Editing a nanobody against a bacterial N-acetyltransferase domain

The target is an N-acetyltransferase domain-containing protein from Gammaproteobacteria, and the chain used here may be a single domain of it. The site spans its N-terminus, several strands, nearby loops and parts of helices. All structures and binding effects described here are computed, not measured.

Target sequence: MKAIDLPDGLGLRMETASDRPFISSLFHQVRSHFYLAEQESDYIHQVIDHQLELQTQGYGNQAPNAVSMIILKTGTPIGRIVLDFGNNIAHLLDIALIQEVRNKGYGTSVIQAIQHVAQKQMLPVGLSVEHQNPTAKSLYQTLGFRPVERTATHDFMMWYPIPC

Starting nanobody sequence: EVQLVESGGGLVQAGESLRLSCAASGSISRFLLAGWYRQPPGKQREGVAAILRGDIIIYAESVKGRFAISKANAKNTVYLQMNSLRPEDTAVYYCKVGDDYPGYWGQGTQVTVSS

This is the structural model for those sequences.
Amino acid sequence: MKAIDLPDGLGLRMETASDRPFISSLFHQVRSHFYLAEQESDYIHQVIDHQLELQTQGYGNQAPNAVSMIILKTGTPIGRIVLDFGNNIAHLLDIALIQEVRNKGYGTSVIQAIQHVAQKQMLPVGLSVEHQNPTAKSLYQTLGFRPVERTATHDFMMWYPIPC
Amino acid sequence: EVQLVESGGGLVQAGESLRLSCAASGSISRFLLAGWYRQPPGKQREGVAAILRGDIIIYAESVKGRFAISKANAKNTVYLQMNSLRPEDTAVYYCKVGDDYPGYWGQGTQVTVSS
């Protein structure tokens, strides 16, 4: 049994209770566009905090085997990933990086490490991407994910391991 | 349906070791998730260690190098070896396992580490 290998000082560890302030800050950074709405800042904060709580609770009901992990760069938290390694599919339920480290290939490296582990087990990888996030969709397509289902708000994309 | 029984908890002094066991009462040919979680007094439950897809191990930072998760498939049992225990490791420890569908939780075993 092995840890997930990551390059360039990247690492993964289980999320713990002490990570909550970091995760809250990360959630707000990812949702910074909510503050463009004509609403009070305190209300927007409450909406975002509620979404984090629902996400945390929802994995327990909808993906009961999901594990939340902190993405590290040289021991410093830079992001979060939520994975569900199922029998027939590895589901990448969420991935986010702090703004300061985006566009440095770190997200790509983490996803490729997951694809490497999935390849060794002949396990497809699935994820959902919002229609309003074409940058992420383009990245996933470059990594070999292809859209397989479209909902009102998201595309569900799949990557398939290469038969050996 | 899987029922889990944790055992091996107790009262120990700082620096000592404990080994927790989690026996599944049903037949599971394979664990998709086998993990240990803990709830310290007055705090929320948190992850300690997990085996994903029977192969991939991940730990909380505070337990790396001190704790080791393992499993015995023939016995449907998951273990947590806890070395160099500290008072902050005091918690109720819960086993969680999952097969094709839902995760199952044990009832918990108390670990108390005195200084």

Residues are numbered sequentially along each chain, without an antibody scheme. At the start, the nanobody's CDR2 loop lies against hydrophobic target residues including Ile4, Met14 and Phe85, while CDR1 and CDR3 meet the target loops around Asn65 and Asn87. Each mutant is made from, and compared with, the best design so far, called the template.

Lysine in place of Arg53, in CDR2, is predicted to diminish binding. The arginine rests against the target's Phe85, Gln121 and Leu123, and hydrogen-bonds to Gln121 and the backbone of Gly86 and Asn87. Lysine has bonds to Asn87 and Gln121 but loses the packing and the Gly86 bond. Positive charge alone apparently cannot replace arginine's flat guanidinium group, which donates hydrogen bonds in several directions.

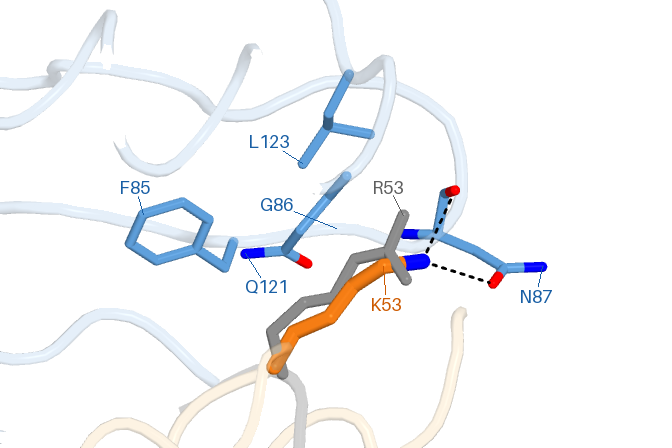
Lysine (orange) in place of Arg53 (gray), with target residues Phe85, Gly86, Asn87, Gln121 and Leu123 in blue. Throughout, dashed lines are the polar contacts of just the one model drawn; the text follows the consensus of the predictions, so the two can differ.

Tyrosine in place of Gly98, in CDR3, is predicted to diminish binding sharply. The glycine only grazes the target's Asn65, and the mutant cannot be placed reliably on the target. A large ring may not fit here, or the loop may need glycine's flexibility.

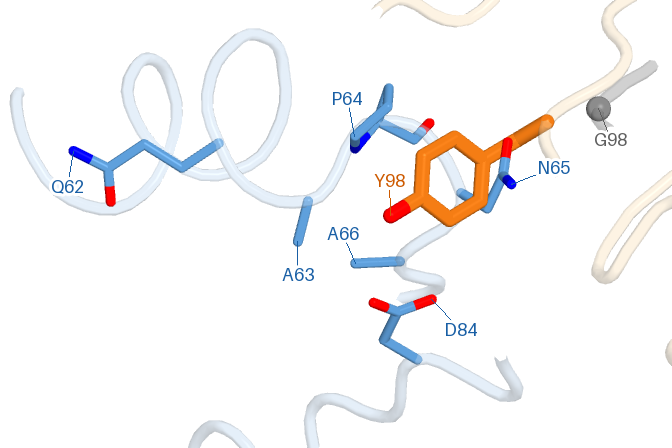
Tyrosine in place of Gly98, overlaid on the template's pose, with target residues Gln62 to Ala66 and Asp84.

The next mutant has methionine in place of Leu33 in CDR1, serine in place of Gly54 in CDR2, and aspartate and tryptophan in place of Gly98 and Tyr101 in CDR3. Together they are predicted to diminish binding greatly. In the template, Leu33 leans on the target's Asn65, while the others lightly touch its Met1, Pro64 or Asn65. No dependable complex emerges, and no single edit can be blamed.

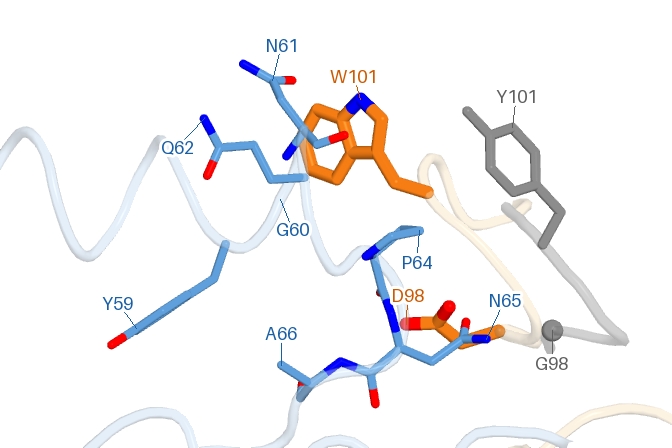
Aspartate and tryptophan in place of Gly98 and Tyr101, overlaid on the template's pose, with target residues including Gln62, Pro64 and Asn65.

With threonine in place of Ile58, in CDR2, predicted binding diminishes. Isoleucine nestles among the target's Leu12, Arg13, Met14 and Met69. The mutant docks differently, with threonine against the target's Ser32, His33 and Leu36. A smaller, polar side chain probably holds the original, largely hydrophobic patch too weakly.

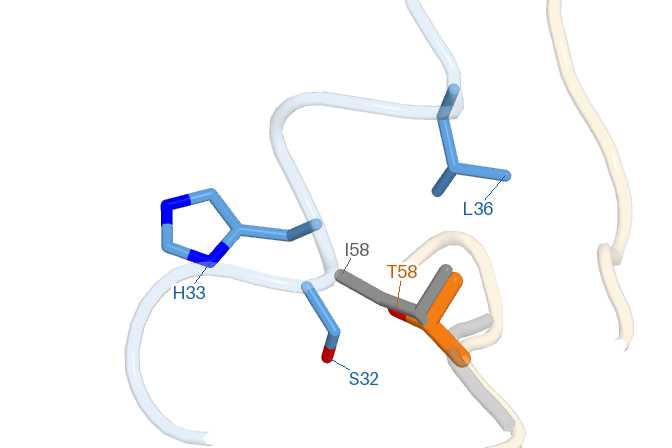
Threonine in place of Ile58, with the template overlaid on the new pose beside target residues Ser32, His33 and Leu36.

Leucine in place of Tyr59, next along CDR2, is predicted to diminish binding severely. The tyrosine forms a backbone-to-backbone hydrogen bond with the target's Met14, whereas the mutant has no trustworthy placement. Leucine could make the same bond, so the contacts do not explain this result.

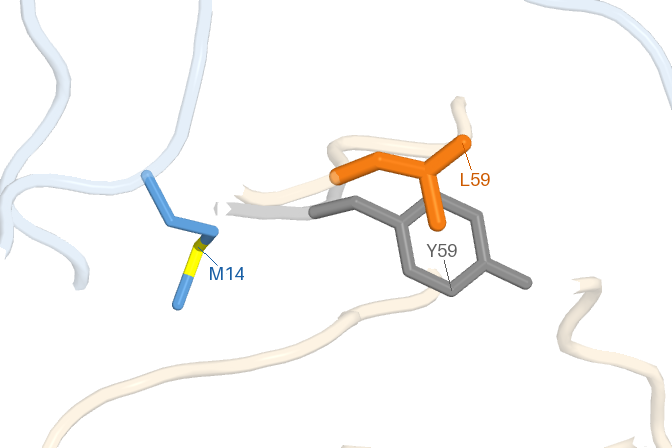
Leucine in place of Tyr59, beside the target's Met14.

In CDR1, valine in place of Leu32 is predicted to diminish binding. Leucine lies against the target's Gly86 and Asn87, and valine keeps both while adding Phe85. The contacts offer no clear cause, but touching more residues is evidently no guarantee of improvement.

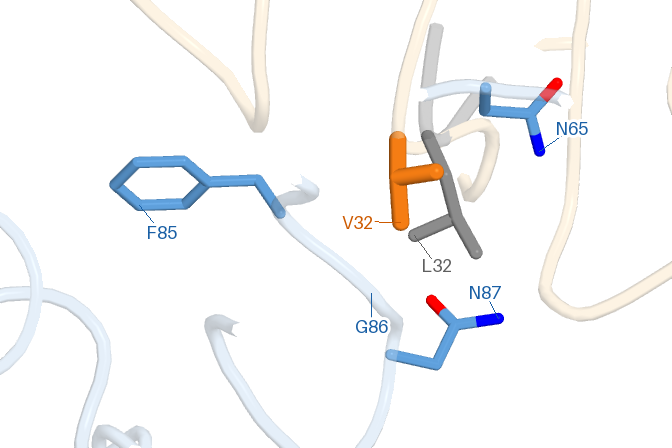
Valine in place of Leu32, with target residues Asn65, Phe85, Gly86 and Asn87.

Methionine in place of Ile51, in CDR2, leaves predicted binding about the same. Either hydrophobic side chain meets the target's Met1. The binder's Arg30 gains a hydrogen bond to the target's Asn87 without evident benefit, and the template stays as it is.

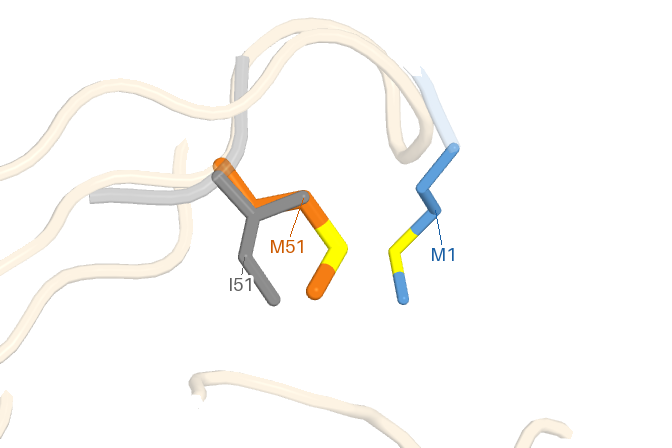
Methionine in place of Ile51, beside the target's Met1.

Another mutant combines arginine in place of Ile58 with leucine, asparagine and proline in place of CDR3's Gly98, Asp99 and Tyr101. It is predicted to diminish binding steeply, and its position on the target is uncertain. The original CDR3 residues only brush the target's loop around Asn65, but Ile58 occupies the hydrophobic patch. A charge there is a plausible cause, as is a reshaped CDR3, and this mutant cannot separate them.

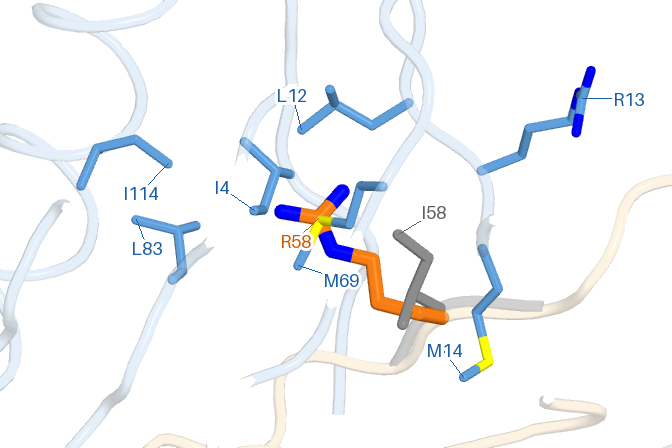
Arginine in place of Ile58, overlaid on the template's pose, with target residues including Leu12, Arg13, Met14 and Met69.

Predicted binding also diminishes greatly with aspartate in place of Gly54, in CDR2. The glycine scarcely reaches the target's Met1, yet the mutant yields no convincing complex. Glycine may permit a backbone turn that positions its neighbor Arg53, which would also fit the earlier mutant with serine here.

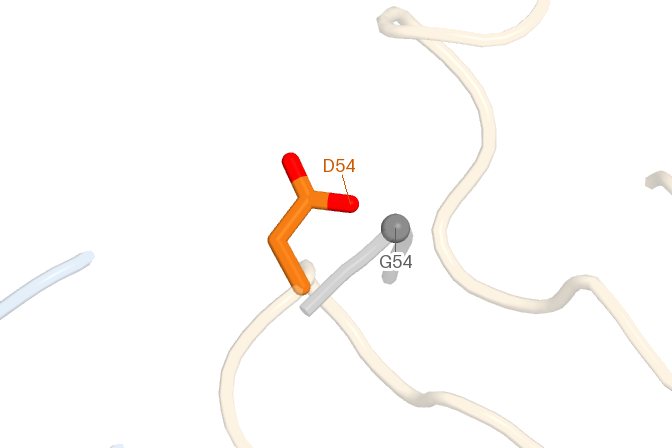
Aspartate in place of Gly54, with no target residue close enough to show.

Glycine and tryptophan in place of CDR1's Leu32 and Leu33, with valine in place of Ile58 and tyrosine in place of CDR3's Pro102, are predicted to diminish binding heavily. In the template, the leucines meet the target's Gly86, Asn87 and Asn65, Ile58 its hydrophobic patch, and Pro102 its Pro64. The mutant has no reliable docking arrangement, perhaps because all three binding loops are disturbed at once.

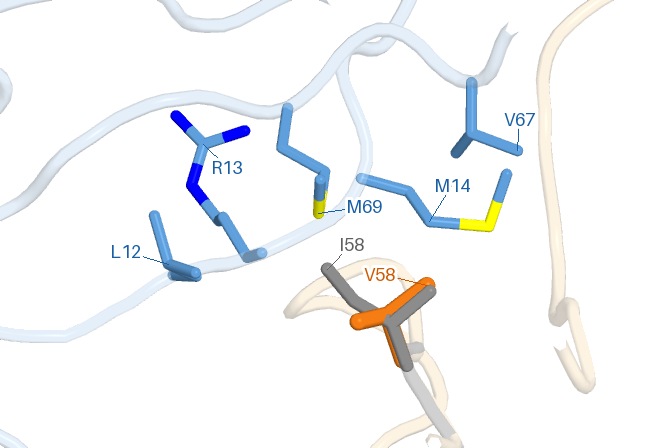
Valine in place of Ile58, with target residues Leu12, Arg13, Met14, Val67 and Met69.

Tyrosine in place of Ile57, in CDR2, makes little difference to predicted binding and is not kept. Both residues contact the target's Met1 and pair their backbone with its Lys2, which may explain the tolerance. Nearby, the binder's Ile51 loses contact with Met1 and its Asp55 loses a backbone bond to Lys2, at no apparent net cost.

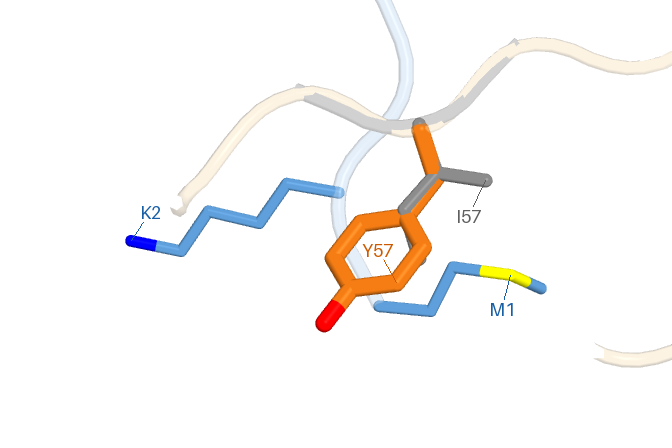
Tyrosine in place of Ile57, with target residues Met1 and Lys2.

Arginine in place of Tyr101, in CDR3, is predicted to boost binding, and this mutant becomes the template. Both side chains merely skim the target's Pro64 and Asn65, and the binder's Asp100 loses its contact with the target's Asn87. The contacts do not explain the gain, though a flexible, charged residue may suit the edge of an interface.

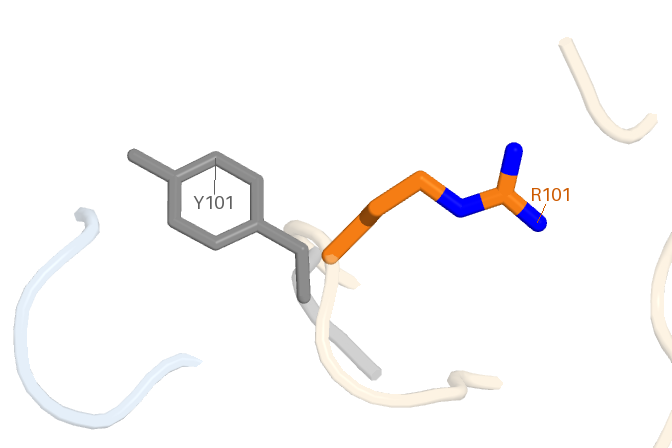
Arginine in place of Tyr101, with no target residue close enough to show.

The next mutant puts asparagine in place of both Leu32 and Tyr59, threonine in place of Asp99 and glutamine in place of Pro102. It is predicted to boost binding greatly, and all four edits join Arg101 in the template. In CDR1, Asn32 lies against the target's Phe85 and Gly86 and hydrogen-bonds to Asn87, which leucine only touched. In CDR3, the backbone of Gln102 bonds to the target's Asn65, where proline, which lacks a backbone NH, had come to only graze Asn61 and Pro64. Asn59 and Thr99 keep the previous template's backbone bonds to the target's Met14 and Asn65, respectively.

Elsewhere, the backbones of the binder's Arg53 and Gly54 gain bonds to the target's Gln121, and Leu33 reaches its Val67, while Ile56 and Ile58 lose touch with its Phe85 and Leu12, respectively. Better hydrogen bonding to polar target residues may underlie the gain, but no edit can be credited alone. Position 59 evidently need not be aromatic, at least in this combination.

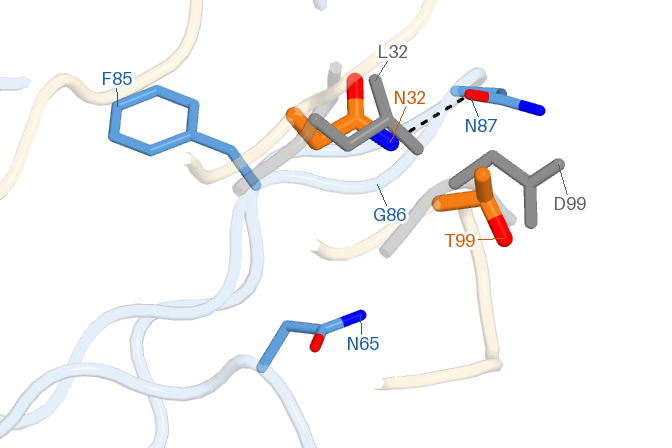
Asparagine in place of Leu32 and threonine in place of Asp99, with target residues Asn65, Phe85, Gly86 and Asn87.

With asparagine in place of Asp55, in CDR2, predicted binding is essentially unchanged, so the template stands. Each residue touches the target's Met1 and bonds backbone to backbone with Lys2, suggesting that the negative charge matters little.

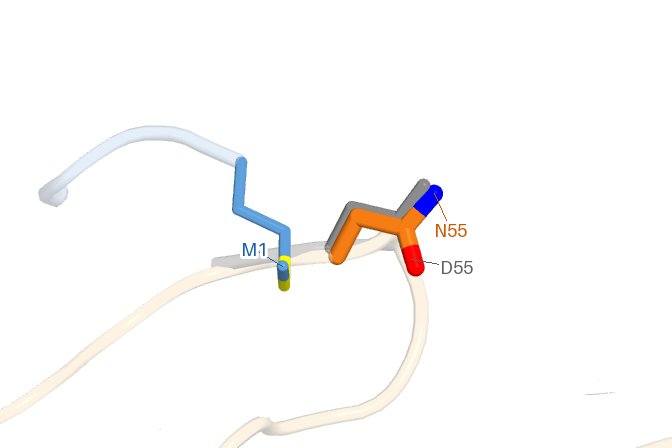
Asparagine in place of Asp55, beside the target's Met1.

Leucine in place of Ile51 is predicted to diminish binding. Contact with the target's Met1 persists, and the binder's Ile56 and Ile57 gain contacts with its Phe85 and Lys2. However, the backbone bonds from Arg53 and Gly54 to the target's Gln121 disappear, as does Leu33's contact with its Val67. Since methionine was tolerated in the starting design, leucine's particular shape may be nudging CDR2 out of position.

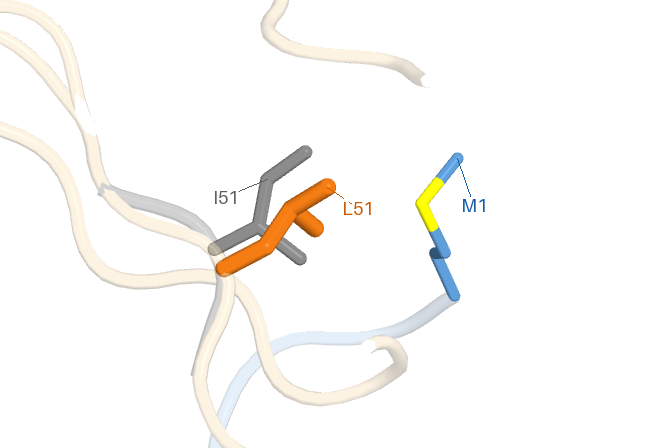
Leucine in place of Ile51, beside the target's Met1.

Alanine in place of Gly103, in CDR3, is predicted to boost binding and is carried forward. Neither residue makes more than glancing contact with the target's Pro64 and Asn65, so the effect is probably indirect, perhaps through a stiffer loop. The binder's Asn32 now hydrogen-bonds to the backbone of the target's Gly86 instead of resting on it, framework residue Glu46 bonds to the backbone of the target's Ala17, and Ile58 regains the target's Leu12. Meanwhile, the binder's Leu33 and Tyr37 let go of the target's Val67 and Met14.

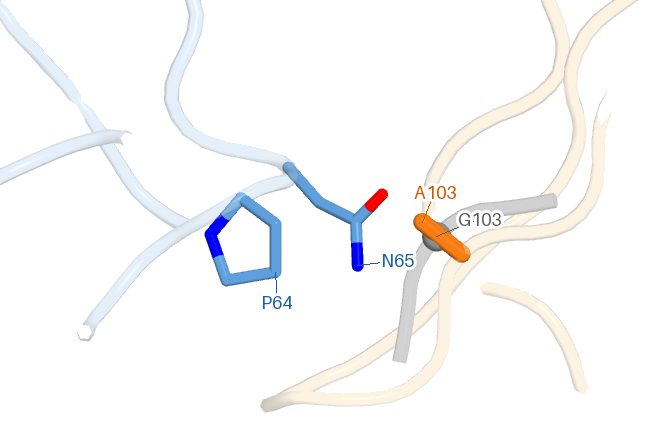
Alanine in place of Gly103, with target residues Pro64 and Asn65.

This mutant is the best design overall, carrying Asn32, Asn59, Thr99, Arg101, Gln102 and Ala103. Its interface is modelled with confidence, and it is predicted to bind far better than the starting nanobody.

Final sequence: EVQLVESGGGLVQAGESLRLSCAASGSISRFNLAGWYRQPPGKQREGVAAILRGDIIINAESVKGRFAISKANAKNTVYLQMNSLRPEDTAVYYCKVGTDRQAYWGQGTQVTVSS

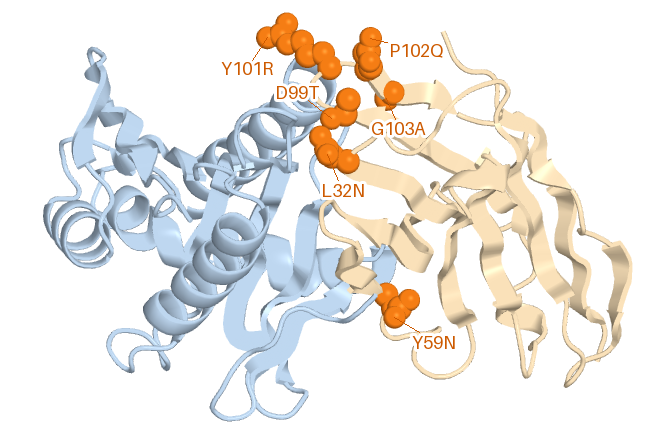
The final complex, with the target pale blue, the binder pale orange and the side chains that differ from the start as orange spheres.

Against this target, the predictions favor a binder anchored by CDR2. That means isoleucine at 58 for the target's patch around Met14 and Met69, arginine at 53 to span its Phe85 to Asn87 stretch and Gln121, and glycine at 54. Binder positions 55, 57 and 59 pair their backbones with the target's Lys2 and Met14. Asparagine is tolerated at 55 and tyrosine at 57, while position 51 accepts isoleucine or methionine.

Around that anchor, the predictions favor polar partners for the target's Asn65 and Asn87 loops, where the final binder's Asn32, Thr99, Asp100 and Gln102 all form hydrogen bonds. The edits at 32, 59, 99 and 102 are supported only as a set, whereas Arg101 and Ala103 each help as single edits. The predictions argue against valine at 32, leucine at 51 or 59, lysine at 53, threonine at 58, and replacing Gly54 or Gly98 with charged or bulky residues.